# A minibinder for a gamma-butyrobetaine hydroxylase-like domain

We begin with a helical minibinder of 77 residues that rests mainly its second and fourth helices against the target, a gamma-butyrobetaine hydroxylase-like N-terminal domain-containing protein from Leptospiraceae.

The target: MAQLSLKATTPDQIDFDENHLKITWKDGVISIFDLLDLRKRCPCVVCKGGHGGKIGTTTGAIQSIRLYSVNKVGRYAINLIWSDNHQTGIYSYDSLRMFADGLGGELS

The starting design: SSLLEIFKRQLREFLKYYENDVLFNFIYYFLKPNIRHPEVEEMLEVLERRVEESEKVSEIMKEYIKEFIEDIRRERN

Helix 2 lies across the target's Pro43, Ile90 and Ser92, while helix 4 meets its Arg75, Tyr76 and Asp94. All structures and binding outcomes here are computed, and none has been measured. Each candidate makes replacements in the parent, our best binder so far.

1. The first candidate changes Asp21 to Tyr and Val22 to Met in helix 2. Both original residues touch target Pro43, and the aspartate hydrogen-bonds to target Ser92 and Ser95. Predicted binding is far weaker. No reliable bound arrangement emerges; lost hydrogen bonds or crowding could be responsible.

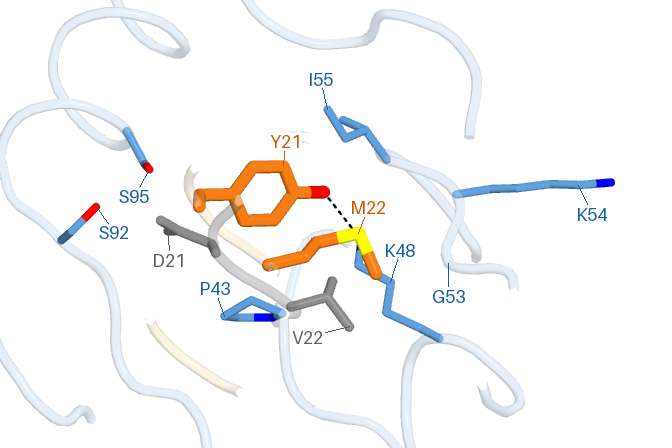
Asp21 to Tyr and Val22 to Met, with old side chains gray, new ones orange, and target residues including Pro43, Lys48 and Ser92 blue. Throughout, dashed lines are the polar contacts of just the one model drawn; a bond that most other predictions lack is treated as absent in the text.

2. Next come Glu19 to Pro, Phe24 to Leu and Tyr64 to Met. The loop glutamate touches target Leu107, both rings meet target Tyr76, and Tyr64 bonds to target Asp94's backbone. The model finds this candidate much less likely to bind. It cannot be placed confidently, and we cannot single out a cause.

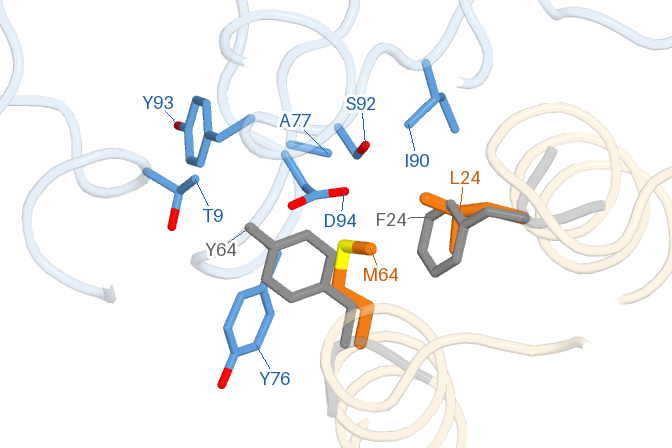
Tyr64 to Met and Phe24 to Leu near target Tyr76, Ile90 and Asp94.

3. In helix 1 we have Gln10 to Glu and Glu13 to His, where neither original residue holds a steady target contact. The pair is expected to help, and it enters the parent. The new residues form no lasting contacts either, leaving the gain unexplained.

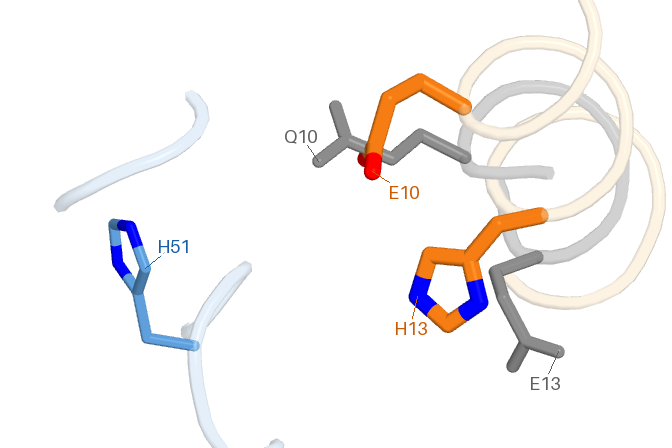
Gln10 to Glu and Glu13 to His near target His51.

4. Now Glu19 to Pro comes alone, at a loop position that rests against target Glu106 in this parent. The candidate is predicted to bind more weakly. Proline only grazes Glu106, and despite new contacts elsewhere, its rigid backbone may suit the loop poorly.

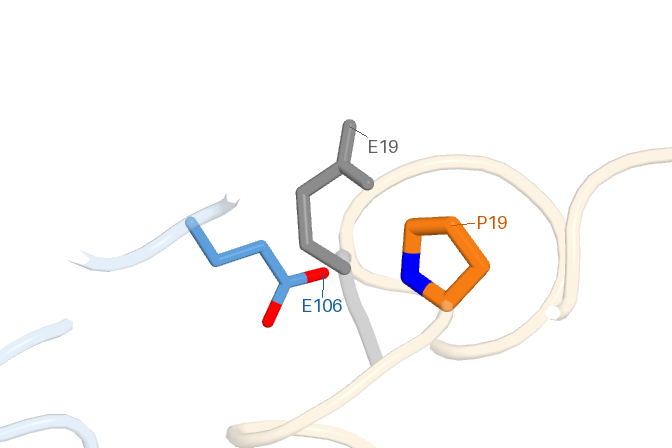
Glu19 to Pro beside target Glu106.

5. Here Glu19 to Pro accompanies Asp21 to Ala, replacing the partner of target Ser92 and Ser95. This is expected to hurt greatly. Ala21 makes only a backbone hydrogen bond to target Glu106. Since proline alone costs less, the aspartate's lost bonds and packing probably matter.

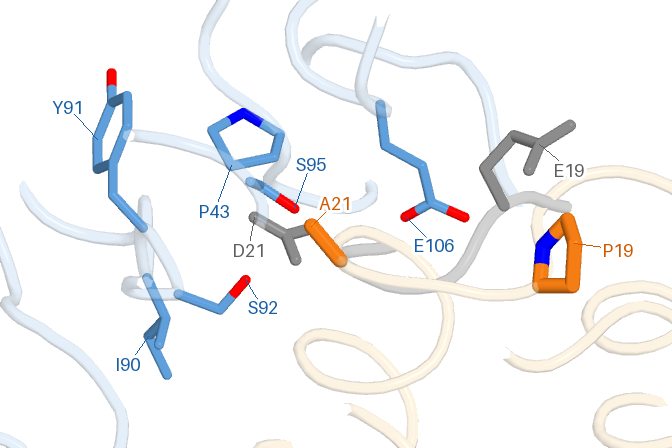
Asp21 to Ala and Glu19 to Pro near target Ser92, Ser95 and Glu106.

6. Consider Tyr18 to Met with Tyr28 to His. The first tyrosine, in a loop, bonds to target Gly49's backbone; the second, in helix 2, covers target Val73 and Ile90. Binding becomes far less likely, by the model. Met18 loses the hydrogen bond and His28 keeps only Ile90, so either could contribute.

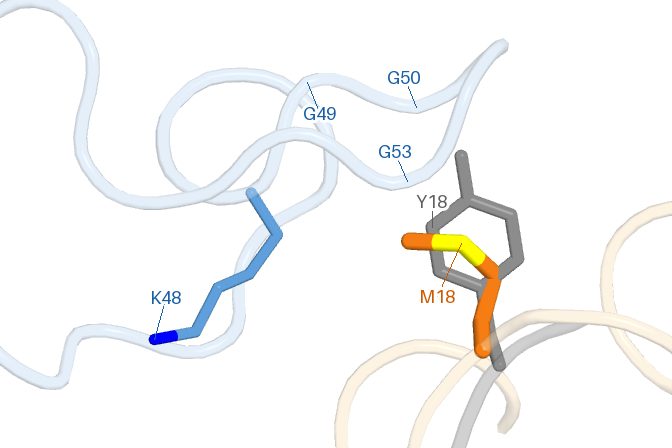
Tyr18 to Met near target Lys48, Gly49 and Gly50.

7. This candidate combines Glu19 to Pro, Glu55 to Pro in a later loop, and Lys66 to Arg in helix 4. Only Glu19 has a steady partner, target Glu106. Predicted binding weakens. Pro19 merely brushes target Glu106 and Leu107 while the others remain unengaged, consistent with the cost of Pro19 alone.

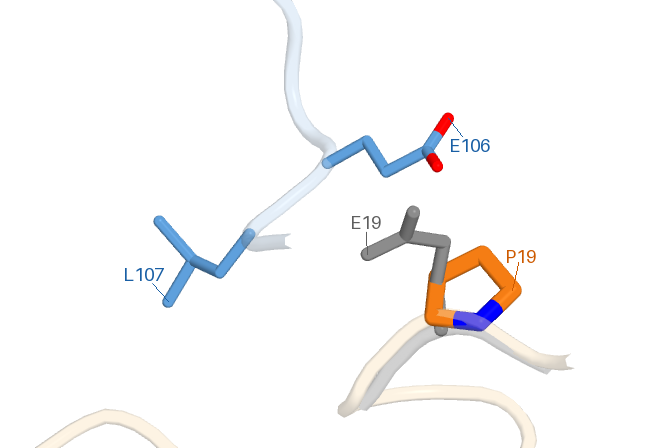
Glu19 to Pro beside target Glu106 and Leu107.

8. Now take Phe24 to Leu, Tyr28 to His and Lys56 to Arg. Between them, the rings cover target Val73, Tyr76 and Ile90; the loop lysine has no steady partner. The candidate is predicted to bind more tightly and becomes the parent. Leu24 keeps Tyr76, while His28 touches all three and hydrogen-bonds to Tyr76, which loses its bond to binder Asp71. The smaller leucine may let histidine settle in, though no replacement is isolated.

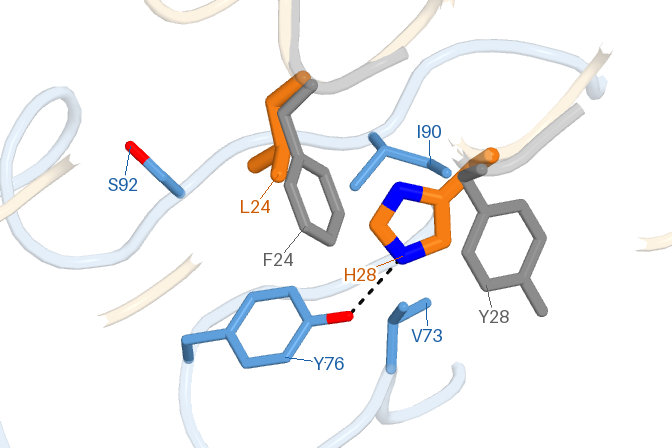
Tyr28 to His and Phe24 to Leu near target Val73, Tyr76 and Ile90.

9. Phe14 to Gly and Glu19 to Met alter residues touching target Val45 and Glu106, respectively. Together they are expected to hurt. Methionine retains its contact, but glycine has none, and it may also loosen helix 1.

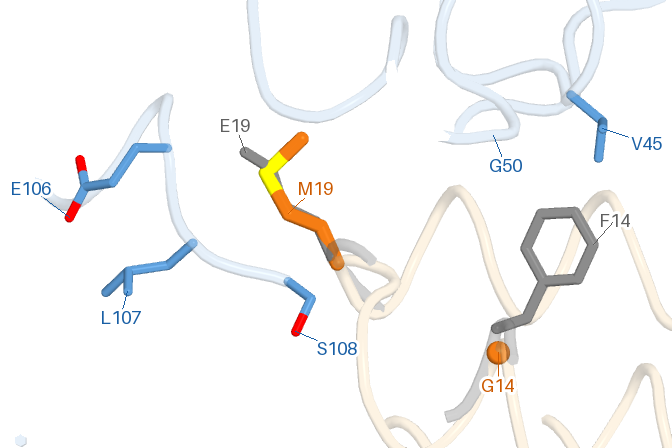
Glu19 to Met and Phe14 to Gly near target Val45 and Glu106.

10. Leu24 to Phe comes with Phe68 to Tyr in helix 4. The leucine leans on target Tyr76, which Phe68 only skims. Modelled binding is much weaker. Both new rings press against Tyr76, but binder His28 loses its bond there and its contact with target Val73. Added bulk plausibly displaces the histidine.

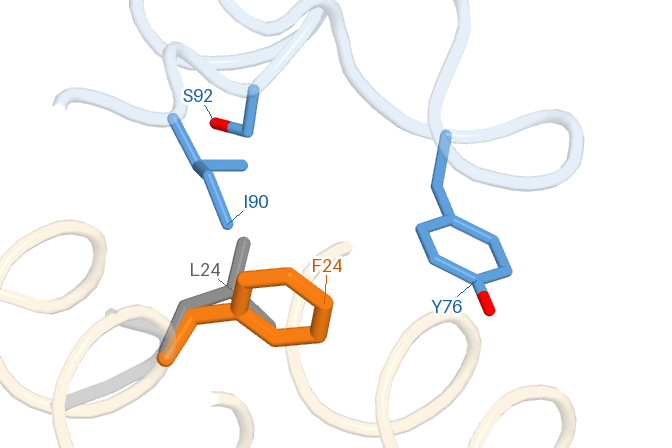
Leu24 to Phe near target Tyr76, Ile90 and Ser92.

11. Glu53 to Ser changes a helix 3 residue without a stable target contact. Predicted binding is about the same, so the parent stays. Serine finds no partner either, suggesting a tolerant position.

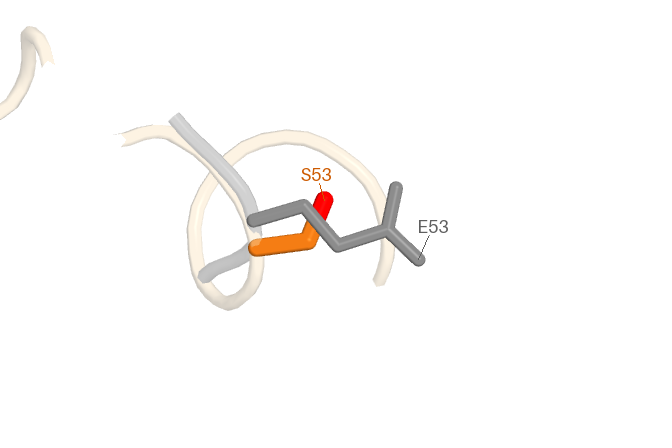
Glu53 to Ser, with no target residue near enough to draw.

12. In helix 4, Met61 to Arg replaces a side chain that lightly touches target Ser92. By the model, this candidate is far less likely to bind. Arginine does form salt bridges with target Asp94 and Glu106, but binder Asp21 now lies near the similarly charged Asp94. That repulsion, or disturbed packing within the binder, may outweigh the bridges.

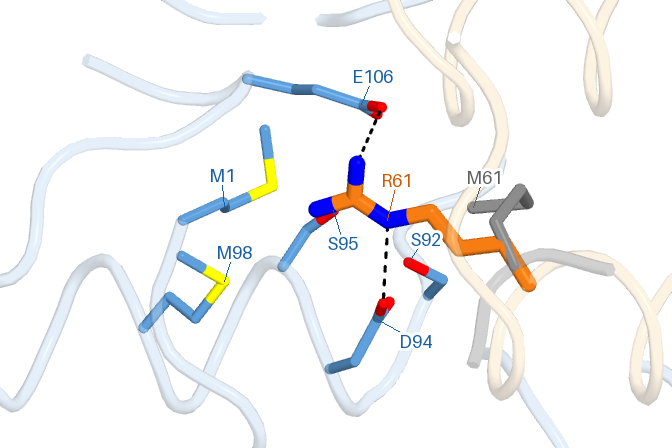
Met61 to Arg near target Ser92, Asp94 and Glu106.

13. We turn to Tyr18 to Gln, Glu67 to Asp and Phe68 to Trp. Both original rings make glancing contacts, while Glu67 lies against target Arg75 and Tyr76, holding the arginine by a salt bridge and a backbone hydrogen bond. Expected binding falls sharply. Trp68 meets Tyr76, but Gln18 disengages and Asp67 keeps only the salt bridge, perhaps through its shorter reach.

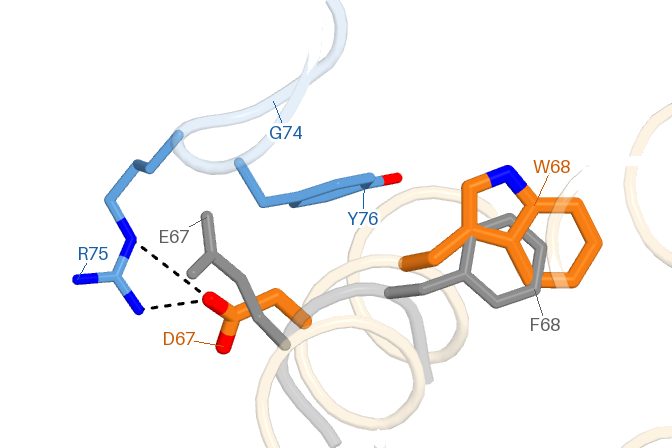
Glu67 to Asp and Phe68 to Trp near target Arg75 and Tyr76.

14. Asp21 to Asn revisits the residue that touches target Pro43 and bonds to target Ser92 and Ser95. Tighter binding is predicted, and we carry this forward. Asparagine gives up the bonds to the serine side chains, keeps the one to Ser92's backbone and adds one to target Ile90's backbone. Its neutral amide can donate hydrogen bonds at nearly the same size, which probably suits this site.

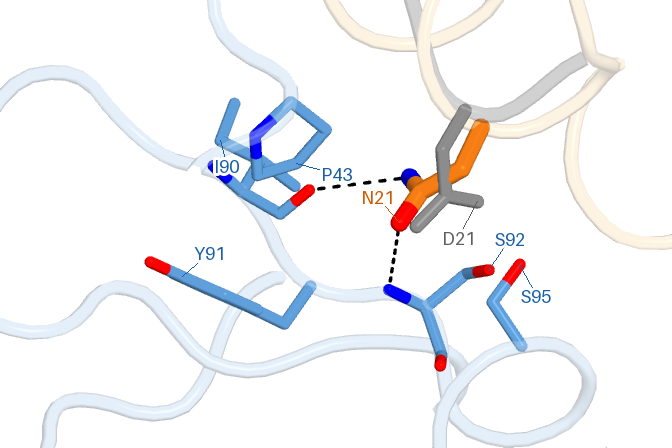
Asp21 to Asn near target Pro43, Ile90, Ser92 and Ser95.

15. Ser58 to Val alters a loop residue just brushing target Asp94. The replacement is expected to hurt. Valine's contact is equally faint, and binder Asn21 loses packing against target Ser92, hinting at an indirect shift.

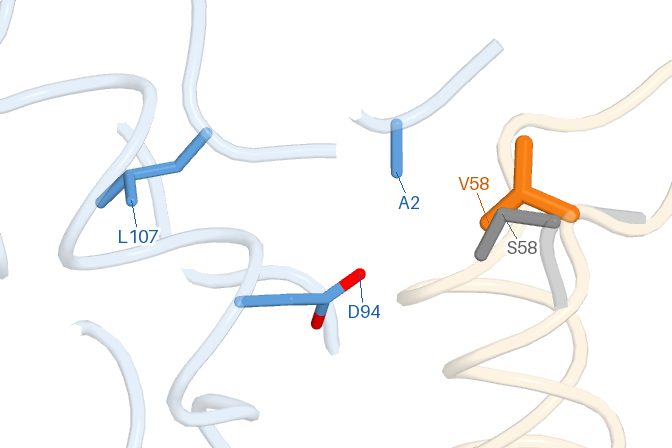
Ser58 to Val near target Ala2, Asp94 and Leu107.

16. Tyr18 to Phe and Phe26 to Ser change residues that graze the target, the first at Lys48 and Gly50, the second at Val45. Modelled binding is essentially unchanged, and we keep the parent. Both contacts remain light, so these side chains may contribute little here.

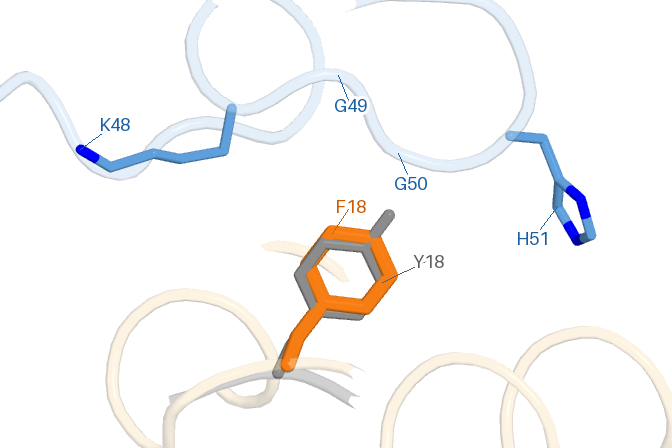
Tyr18 to Phe near target Lys48, Gly49 and Gly50.

17. Leu24 to Glu and Ile60 to Lys replace a helix 2 contact with target Tyr76 and helix 4 contacts with target Leu4 and Asp94. The candidate is predicted to bind far more weakly. No dependable placement emerges, possibly because burying charges at these packing sites is costly.

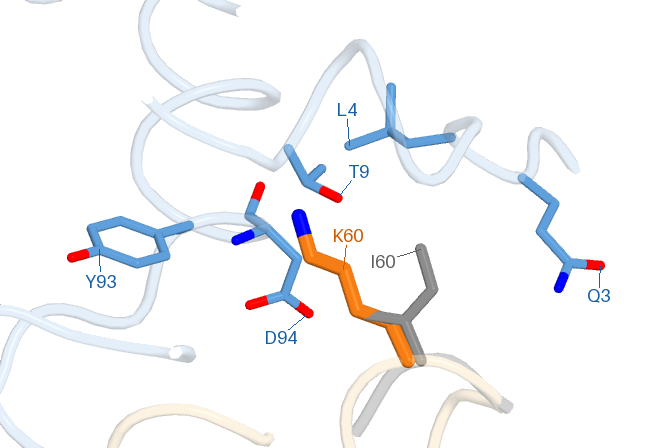
Ile60 to Lys, laid onto the parent's pose, near target Leu4 and Asp94.

The best design is candidate 14, which has a confidently predicted interface and is far more likely to bind than the start, by the model. It carries Gln10 to Glu, Glu13 to His, Asp21 to Asn, Phe24 to Leu, Tyr28 to His and Lys56 to Arg.

Its sequence: SSLLEIFKRELRHFLKYYENNVLLNFIHYFLKPNIRHPEVEEMLEVLERRVEESERVSEIMKEYIKEFIEDIRRERN

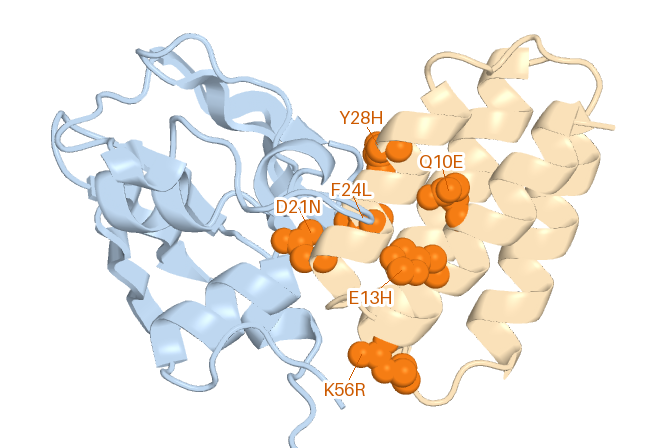
The final complex, with the target pale blue, the binder pale orange and side chains differing from the start as orange spheres.

So what does this target want? In binder helix 2, the predictions favor compact amides at 21 and 25 that bond to the target backbone around Ile90, with Val22 against target Pro43 and Lys48. They also favor the binder's Leu24 and His28 together around target Tyr76. In helix 4, they support keeping hydrophobic Ile60 against target Leu4, aromatic Tyr64 against target Tyr76 and Asp94, and the long acidic Glu67 at target Arg75. From helix 1, Phe14 covers target Val45, and Glu10 bonds to target His51 in the final complex.

The predictions disfavor proline at binder position 19, valine at 58 and arginine at 61. Less certainly, because the replacements come in groups, they argue against tiny or bulky residues at 21, glycine at 14, larger rings at 68 and charges at 24 and 60.